User: How does an antibody grip a surface where carboxylates crowd beside aliphatic side chains and a glycine loop offers little but backbone? That is the problem at this site on nucleoid-associated protein GXZ93_06075, from Actinomycetota.

The target is: MGFNYGDLMKQAKAMQRQLDKIREEIKGMVFEASSGGGAVKVKVDGEQVVREVKIEKEVIDSDDIEMLEDLVLVAINDAINKSKEEYKAKMSSITGGINMPGMF

The starting antibody Fv is: VH: QVQLVQSGAEVKKPGASVKVSCKGSGYTNRPPSLHWVRQAPGQRLEWIGEIRLFRLTARYNQKFKGRVTLTVDISASTAYMELSSLRSEDTAVYYCARLNADLLTLAIWGQGTLVTVSS VL: DVVMTQSPLSLPVTPGEPASISCRSSQSLVKSPGKNRLNWYLQKPGQSPQLLIYGASNRASGVPDRFSGSGSGTDFTLKISRVEAEDVGVYYCMQNVQKPWTFGQGTKVEIK

Structure prediction before any mutation:
């Protein structure tokens, strides 16, 4: 009873090419987030590299510098999560929602 | 929706300890801090302390003189407040609340946990 | 500690009429960048506090526009332009400029 290895390999290669295309698309994307009502702004790329952190001088509170640090962390993590969710969404559209081991 | 769900009411004797849990759900991003506030019957709200959720450090209202400990289990999305050496004046409803990073104040509150301290 | 003082402590109101609650702090609530760290909460009977106003004058999401906050420095006001039955409860101001964060005594708003 026919399990066709040649057809399976063609499907696997086609899927790998689509995955590589998605990685290249996401690589060029920028994900933004903010905190402190816009006083802290962050940009992260599709490789989850933080590219920009902007802080409005007026938000700095010398009595609680740790809160400023935490607001920066919030914005960075929010931007990174947006990058991860976009990647996950694009991967899901190719796999039909099926998680395939070793695929990234 | 984002929610904070607290553990159930407790009855304790003076000198005992109580540990109240606060479980978060329905959000994708970690808030910068979680706060605990209590309200004794007929009294104003009183800030107990906070735990910073990225650095995992706590700050306390000095009024509690080292009787309170705030902890968090990040993987379980659950924060805990432990209050020791209980006194009758510790009878109150205990709330957890999360700091909103854009509003810079407490926006989402748990339902509250009544702790009753009586002999 | 920053002491927060509300007046009145009890405010019986007729539905449809305006209401005003005062909050005074023992020290300035202005934090850099020139923003007031003053918040208003409503605690309806049997419920947790809910945020109404943050930063002295900004309505939280879902709060009706009949609620407004004003003031700066040490003197702040919450106004309800036309009180409705659902507005019953205890109103608290809170400062978050300095720890410990502190609340006013509360103003109990009731229908008379």
């Amino acid at each position: 009873m026919g399990f066709n290895y040649g057809d399976l390999m063609k499907q696997a290669k086609a899927m790998q090419r689509q995955l590589d295309k998605i990685r290249e698309e996401i690589k060029g994307m920028v994900f933004e987030a903010s905190s402190g009502g816009g006083a802290v702004k962050v940009k992260v790329d599709g490789e989850q590299v933080v590219r920009e952190v902007k802080i409005e001088k007026e938000v700095i509170d010398s009595d609680d510098i740790e809160m400023l640090e935490d607001l920066v962390l919030v914005a960075i993590n929010d931007a990174i999560n947006k990058s991860k969710e976009e990647y996950k969404a694009k991967m899901s559209s190719i796999t039909g929602g099926i998680n395939m081991p070793g695929m990234f | 929706q984002v929610q904070l769900v607290q553990s159930g009411a407790e009855v304790k004797k003076p000198g005992a300890s109580v540990k109240v849990s606060c479980k978060g759900s329905g959000y994708t991003n970690r808030p910068p801090s979680l706060h605990w506030v209590r309200q004794a019957p007929g009294q104003r709200l009183e800030w107990i302390g906070e735990i910073r959720l990225f650095r995992l450090t706590a700050r306390y209202n000095q009024k509690f003189k080292g009787r309170v400990t705030l902890t968090v289990d990040i993987s379980a999305s659950t924060a805990y407040m432990e209050l020791s050496s209980l006194r009758s004046e510790d009878t109150a409803v205990y709330y957890c609340a999360r700091l909103n990073a854009d509003l810079l104040t407490l926006a989402i509150w748990g339902q509250g946990t009544l702790v009753t301290v009586s002999s | 500690d920053v002491v927060m003082t509300q007046s009145p402590l009890s405010l019986p109101v007729t539905p449809g009429e305006p209401a005003s609650i005062s909050c005074r702090s023992s020290q300035s609530l202005v934090k850099s960048p020139g923003k007031n760290r003053l918040n208003w909460y409503l605690q309806k009977p049997g419920q947790s506090p809910q945020l109404l106003i943050y930063g002295a004058s900004n309505r939280a999401s879902g709060v009706p526009d009949r609620f407004s906050g004003s003031g700066s420095g040490t003197d702040f006001t919450l106004k309800i332009s036309r009180v409705e039955a659902e507005d019953v409860g205890v109103y608290y101001c809170m400062q978050n400029v300095q720890k410990p964060w502190t609340f006013g005594q509360g103003t109990k708003v009731e229908i008379k």

Expert: Burying charged and polar groups costs them their water, so a binder has to offer partners in return while also fitting the nonpolar surface. Every structure and binding effect discussed here is inferred by computation, not observed. HC and LC mark the binder's heavy and light chain residues, and numbering runs sequentially along each chain instead of following an antibody scheme. Each mutant is compared with the parent, the best design so far.

User: What does LC P33N do?

Expert: LC Pro33, in CDR-L1, has no lasting contact with the target. The mutant is superior by the score and becomes the parent. The asparagine only brushes target Glu58 through Asp61, but neighbouring LC Ser32 trades its hydrogen bond to the target Glu58 backbone for bonds to target Asp61 and Ser62. HC Asp102 loses a backbone-to-backbone bond with target Gly37. Removing proline's ring may let the light chain loop settle more favorably.

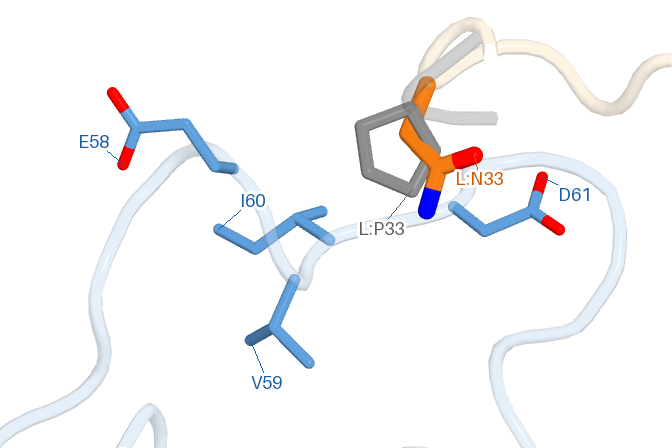
LC P33N beside target Glu58 to Asp61, with the old binder laid onto the new pose, the old side chain gray, the new one orange and target residues blue. In every panel, a dashed line is a polar contact in that particular model; the description keeps to bonds found in a majority of the models.

User: What about HC R52H?

Expert: HC Arg52, in CDR-H2, lies against target Glu66 and forms salt bridges with it and target Asp70. By the score this mutant is level with the parent, which stays. Histidine hydrogen bonds to Asp70, and HC Pro32 now meets that residue too, while HC Leu99 leaves target Met67. The new contacts may offset the lost ones.

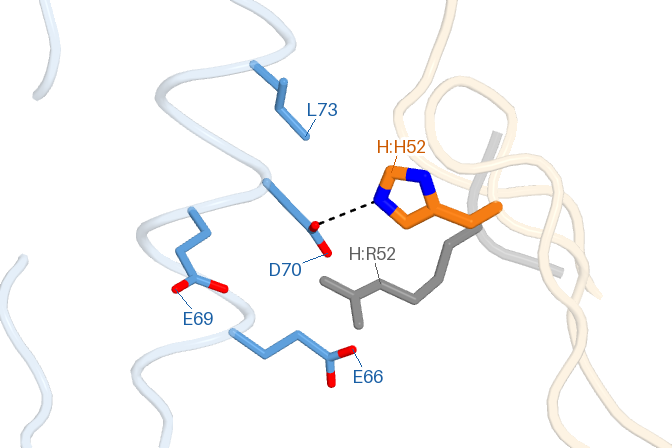
HC R52H with target Glu66, Glu69, Asp70 and Leu73.

User: And HC R52K together with LC K31R?

Expert: HC Arg52 bridges target Glu66 and Asp70, and LC Lys31, in CDR-L1, rests against target Asp61. The pair proves superior by the score, so both mutations carry forward. HC Lys52 keeps the bridges and fits against both acids, while LC Arg31 adds a salt bridge to Asp61. Target Glu66 also gains LC Lys99 as a partner, though it now sits near the like charge of HC Glu50. Better charge pairing is a plausible cause, but neither mutation can be credited alone.

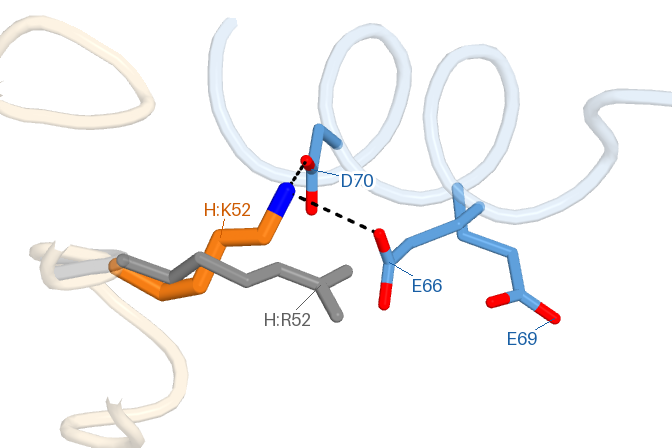
HC R52K with target Glu66, Glu69 and Asp70.

User: How does HC E50K fare?

Expert: HC Glu50 is the CDR-H2 acid close to target Glu66. Reversing its charge gives a mutant that is inferior by the score, and the glutamate stays. The lysine does form a salt bridge with Glu66, so the interface contacts do not explain the result. Perhaps another cation is unwelcome among the binder's basic residues already gathered there.

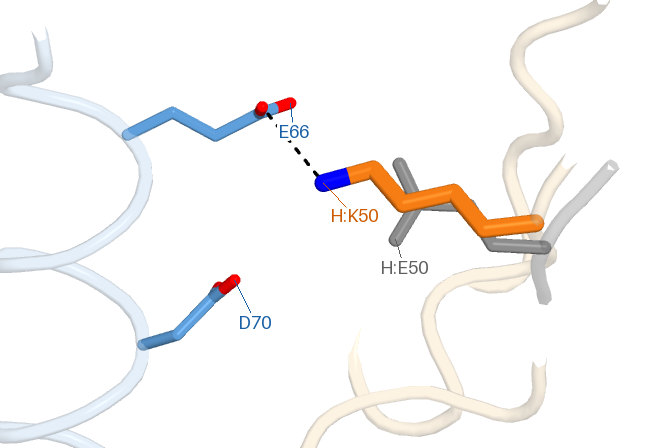
HC E50K with target Glu66 and Asp70.

User: What happens with HC F54S?

Expert: The ring of HC Phe54, in CDR-H2, covers Leu73, Val74 and Asn77 on a target helix. This mutant is inferior by the score and is set aside. Serine still touches Leu73 and hydrogen bonds to Asn77, but Val74 loses contact with both this position and HC Ala101. A small polar group probably cannot replace the nonpolar surface that the ring buries.

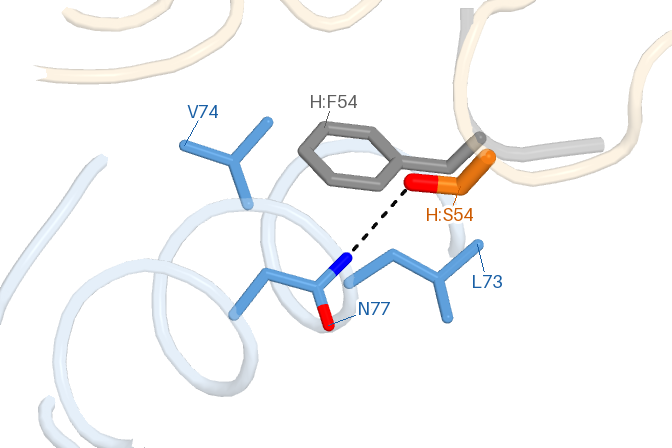
HC F54S with target Leu73, Val74 and Asn77.

User: What about HC D102L?

Expert: HC Asp102, in CDR-H3, sits against target Gly37 and hydrogen bonds to the backbone of target Gly36 and Gly37. By the score the mutant is far inferior, so the parent stands. Leucine still touches Gly37, but its side chain cannot hydrogen bond. It likely covers polar backbone groups without replacing the partner they lose.

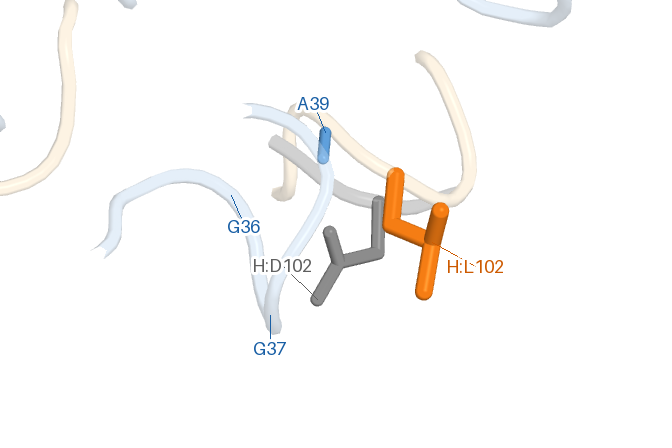
HC D102L near target Gly36, Gly37 and Ala39, with the old binder laid onto the new pose.

User: What comes of combining HC K52R and LC K99L?

Expert: HC Lys52 pairs with target Glu66 and Asp70, and LC Lys99, in CDR-L3, with Glu66. The combination is inferior by the score and is not kept. The arginine bridges target Asp64 and Asp70, and the leucine finds no stable contact. Glu66 thus loses its lysine partners, which may explain the decline, although the mutations' effects cannot be separated.

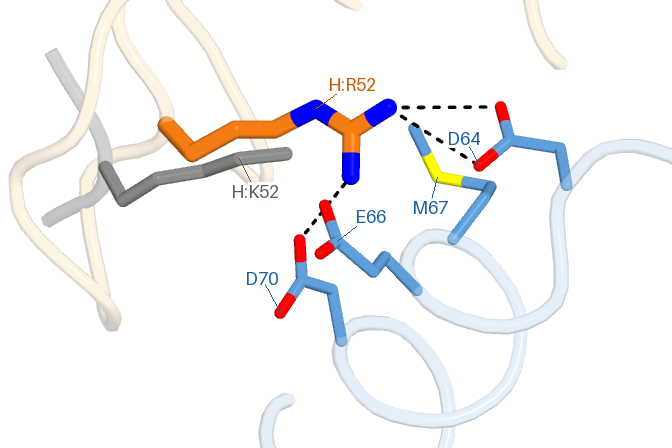
HC K52R with target Asp64, Glu66, Met67 and Asp70.

User: And HC L104V?

Expert: HC Leu104, in CDR-H3, nestles against target Met67 and Leu71. The score is about the same, and leucine remains. Valine keeps Met67 but no longer reaches Leu71, while LC Asn33 and LC Lys35 gain contact with target Glu58. A shorter aliphatic side chain seems adequate here.

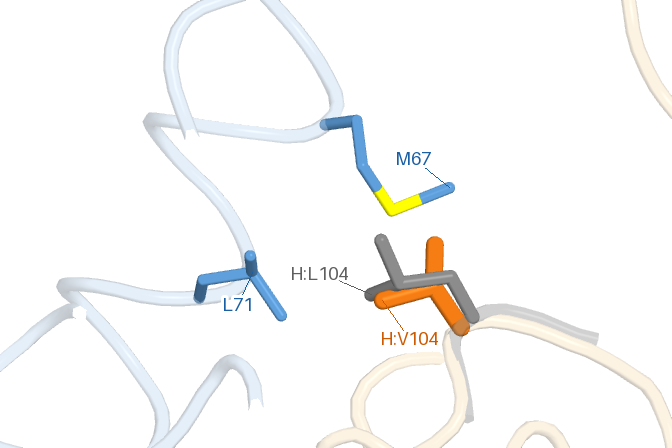
HC L104V with target Met67 and Leu71.

User: How about HC D102N with HC L104G?

Expert: In the parent, the aspartate bonds to the target's glycine loop and the leucine touches target Met67 and Leu71. This mutant comes out inferior by the score, and neither mutation is retained. Asparagine preserves the hydrogen bonds to target Gly36 and Gly37, but HC Gly104 makes no lasting contact and HC Leu99 loses Met67. Lost hydrophobic contact is a likely cause, though removing the aspartate's charge may also matter.

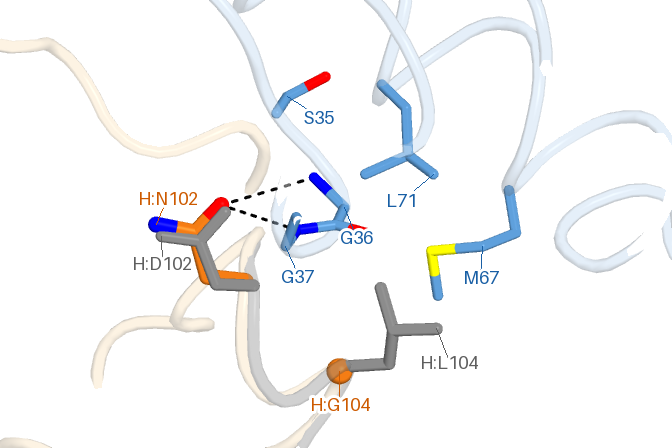
HC D102N and HC L104G with target Ser35, Gly36, Gly37, Met67 and Leu71.

User: What does HC R59Q do?

Expert: HC Arg59, in CDR-H2, forms a salt bridge with target Glu66. Mutant and parent are comparable by the score, so the parent stays. Glutamine only grazes Glu66. The bridge may be dispensable because HC Lys52 and LC Lys99 already pair with that acid.

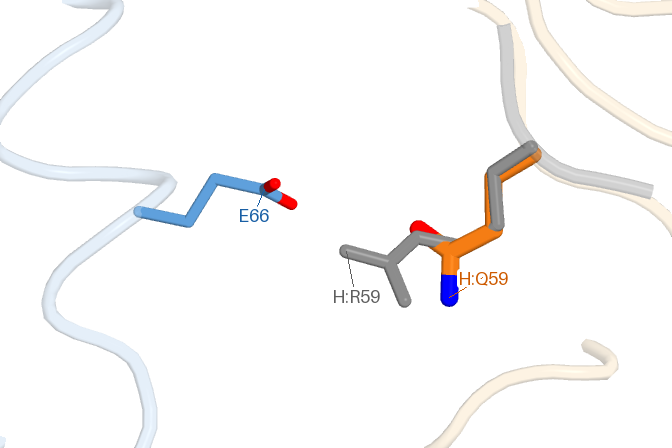
HC R59Q with target Glu66.

User: And HC R55S?

Expert: HC Arg55, also in CDR-H2, bridges target Glu69 and Asp70 and hydrogen bonds to the target Glu66 backbone. The score hardly moves, and the parent is retained. Serine holds none of those contacts. Possibly the arginine's interactions only just repay the cost of desolvating and ordering its long side chain.

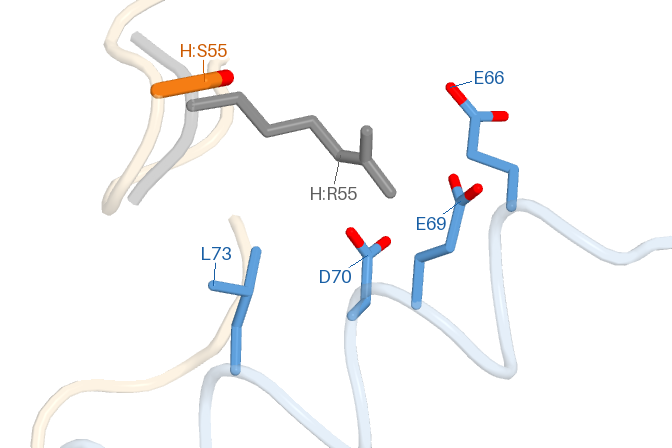
HC R55S with target Glu66, Glu69, Asp70 and Leu73.

User: What about HC N29R?

Expert: HC Asn29, in CDR-H1, makes only glancing contact with target Asp78 in the parent. The mutant is superior by the score and takes over as parent. Arginine lies along target Val74 and Asp78 and hydrogen bonds to the backbone of target Ser34. No salt bridge with Asp78 appears in this model, so the benefit seems to come from reach, added contact surface and the backbone bond.

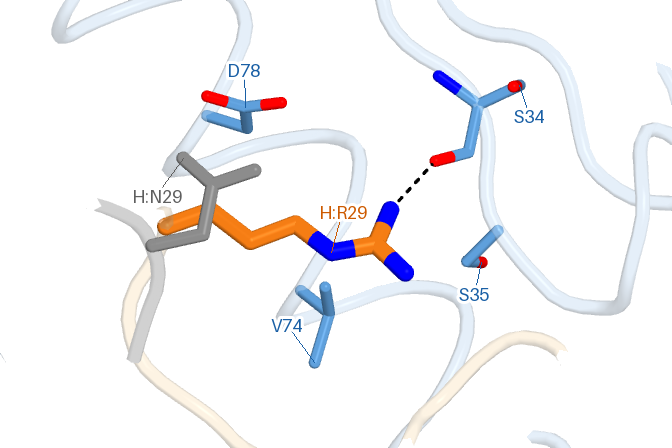
HC N29R with target Ser34, Ser35, Val74 and Asp78.

User: How do HC R30P and HC K52R fare together?

Expert: HC Arg30, in CDR-H1, just skims target Val74, while HC Lys52 lies against and bridges target Glu66 and Asp70. By the score this mutant is inferior, and it is dropped. Proline has no persistent contact. The new arginine keeps the bridges but not the close fit, and LC Lys99 loses Glu66, although HC Arg29 gains a bridge to target Asp78. Either a disturbed charge network or proline's constraint on the loop could be responsible.

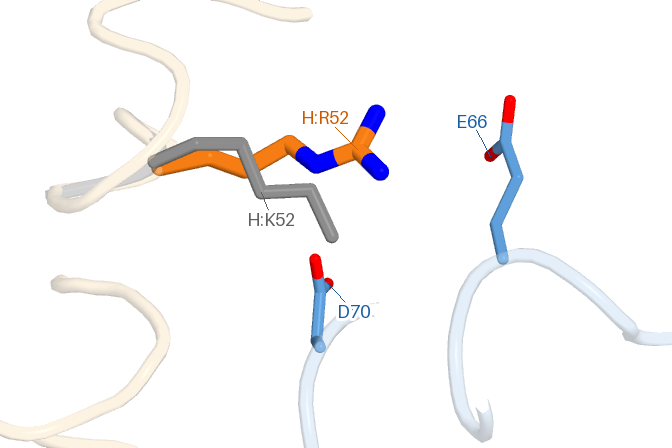
HC K52R with target Glu66 and Asp70.

User: What about HC L34W with HC D102H?

Expert: HC Leu34, in CDR-H1, touches the target's terminal Phe104, and HC Asp102 bonds to target Gly36 and Gly37. The result is far inferior by the score, leaving the parent in place. Tryptophan makes no stable target contact, and HC Pro32 leaves target Asp70. Histidine lies against target Ser35 and Gly37 and bonds to the Gly37 backbone, but not to Gly36. That loss echoes HC D102L, though the bulky tryptophan may share the blame.

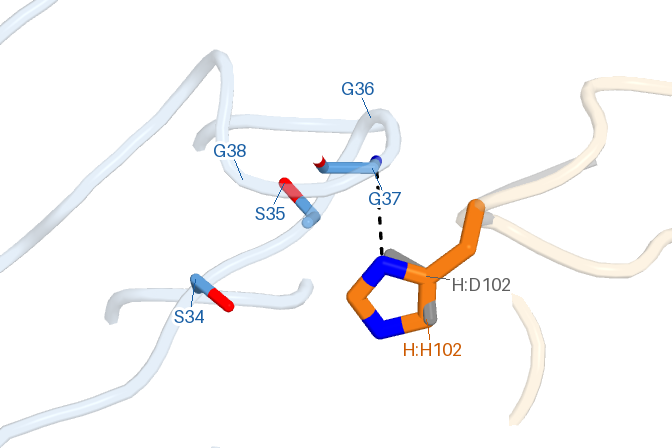
HC D102H with target Ser34, Ser35 and Gly36 to Gly38.

User: What happens with HC R30I?

Expert: HC Arg30 has only its light contact with target Val74. The mutant is on a par with the parent by the score and is not adopted. Isoleucine touches Val74 just as lightly, so its hydrophobic side chain apparently finds little to bury itself against.

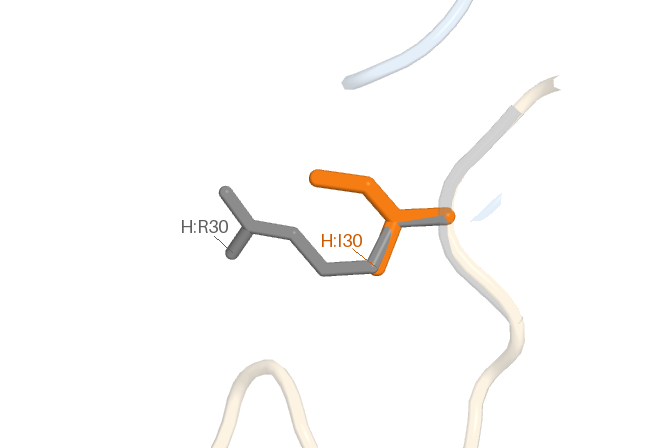
HC R30I, with no target residue close enough to be drawn.

User: And HC R30K?

Expert: This replaces the same arginine at the fringe of target Val74. The score is essentially unchanged, and arginine stays. Lysine likewise only grazes Val74, which suggests that this side chain contributes little. That does not clear the earlier proline, which also restricts the backbone.

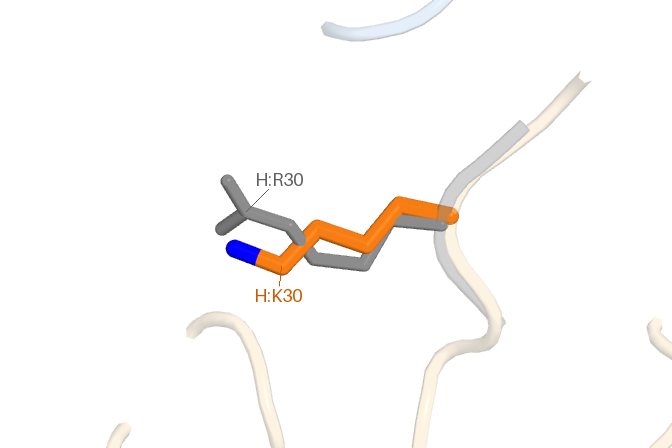
HC R30K, with no target residue near enough to be shown.

User: What does LC R31N do?

Expert: LC Arg31 rests against target Asp61 and forms a salt bridge with it. By the score the mutant roughly matches the parent, which is kept. Asparagine hydrogen bonds to Asp61, and LC Ser32 gains bonds to Asp61 and closer contact with target Ser62. Meanwhile LC Arg37 loses its bridges to target Asp61 and Asp64. Neutral hydrogen bonds seem able to stand in for charge pairs on this loop.

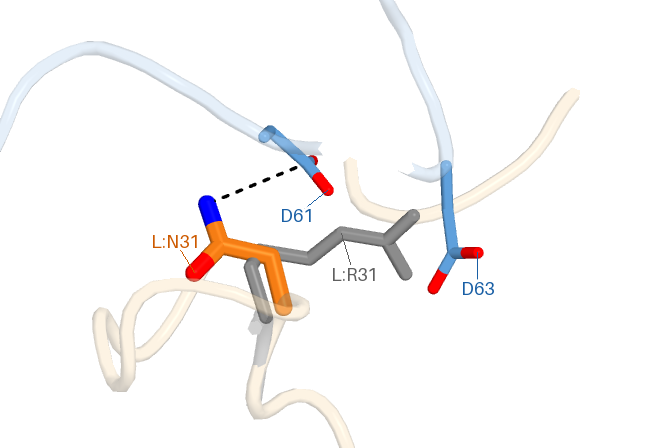
LC R31N with target Asp61 and Asp63.

User: How about HC R59E?

Expert: HC Arg59 pairs with target Glu66. The mutant is about equal by the score, so the parent remains. Glutamate puts a like charge near Glu66 with no evident penalty. Together with the glutamine result, this suggests that charge matters little at this position, perhaps because water and nearby lysines screen it.

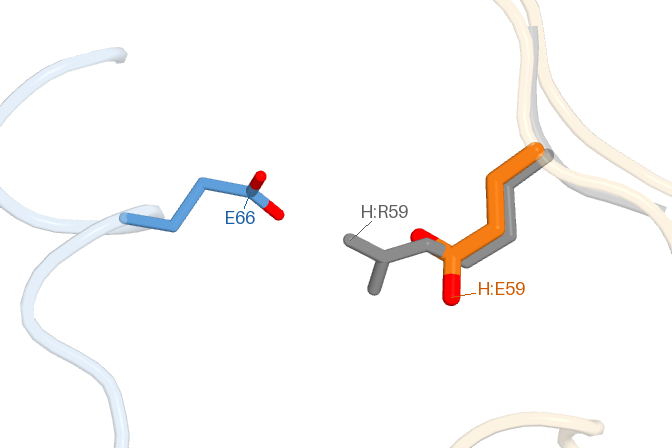
HC R59E with target Glu66.

User: Which design ranks highest overall?

Expert: It is the one carrying HC N29R, HC R52K, LC K31R and LC P33N. It is far superior to the start by the score, and its interface is predicted with moderate confidence.

Its sequence is: VH: QVQLVQSGAEVKKPGASVKVSCKGSGYTRRPPSLHWVRQAPGQRLEWIGEIKLFRLTARYNQKFKGRVTLTVDISASTAYMELSSLRSEDTAVYYCARLNADLLTLAIWGQGTLVTVSS VL: DVVMTQSPLSLPVTPGEPASISCRSSQSLVRSNGKNRLNWYLQKPGQSPQLLIYGASNRASGVPDRFSGSGSGTDFTLKISRVEAEDVGVYYCMQNVQKPWTFGQGTKVEIK

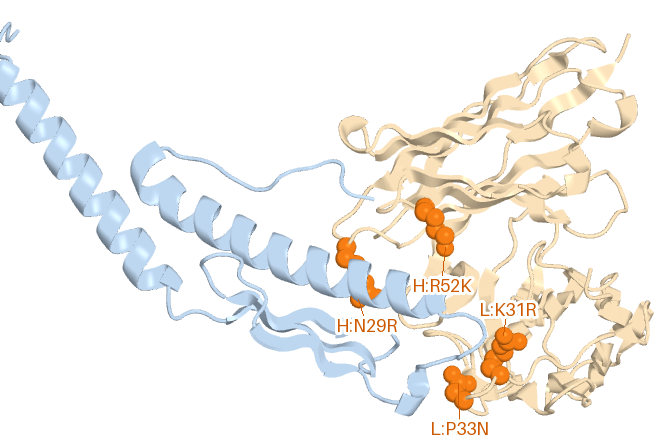
The whole final complex, with the target pale blue, the binder pale orange and the side chains that differ from the start as orange spheres.

User: What does this target want from a binder?

Expert: The predictions favor a hydrogen-bonding side chain at the backbone of target Gly36 and Gly37, as HC Asp102 provides. On the target's helical surface they favor nonpolar cover, with HC Phe54 over target Leu73 and Val74, and leucine or valine at HC 104 near target Met67 and Leu71. They also prefer the long HC Arg29, reaching the target Ser34 backbone, and asparagine over proline at LC 33.

For the acids, the favored arrangement has HC Lys52 at target Glu66 and Asp70, supported by LC Lys99, although the evidence for these lysines comes only from paired mutations. Target Asp61 accepts either arginine or asparagine at LC 31, and the charges at HC 30, 55 and 59 appear individually dispensable.

The predictions argue against a hydrophobic side chain at HC 102, a small polar one at HC 54 and, less certainly, glycine at HC 104 or tryptophan at HC 34. They also caution against adding positive charge simply because the site is acidic: lysine at HC 50 gains a modelled salt bridge and still ranks below the glutamate it replaces.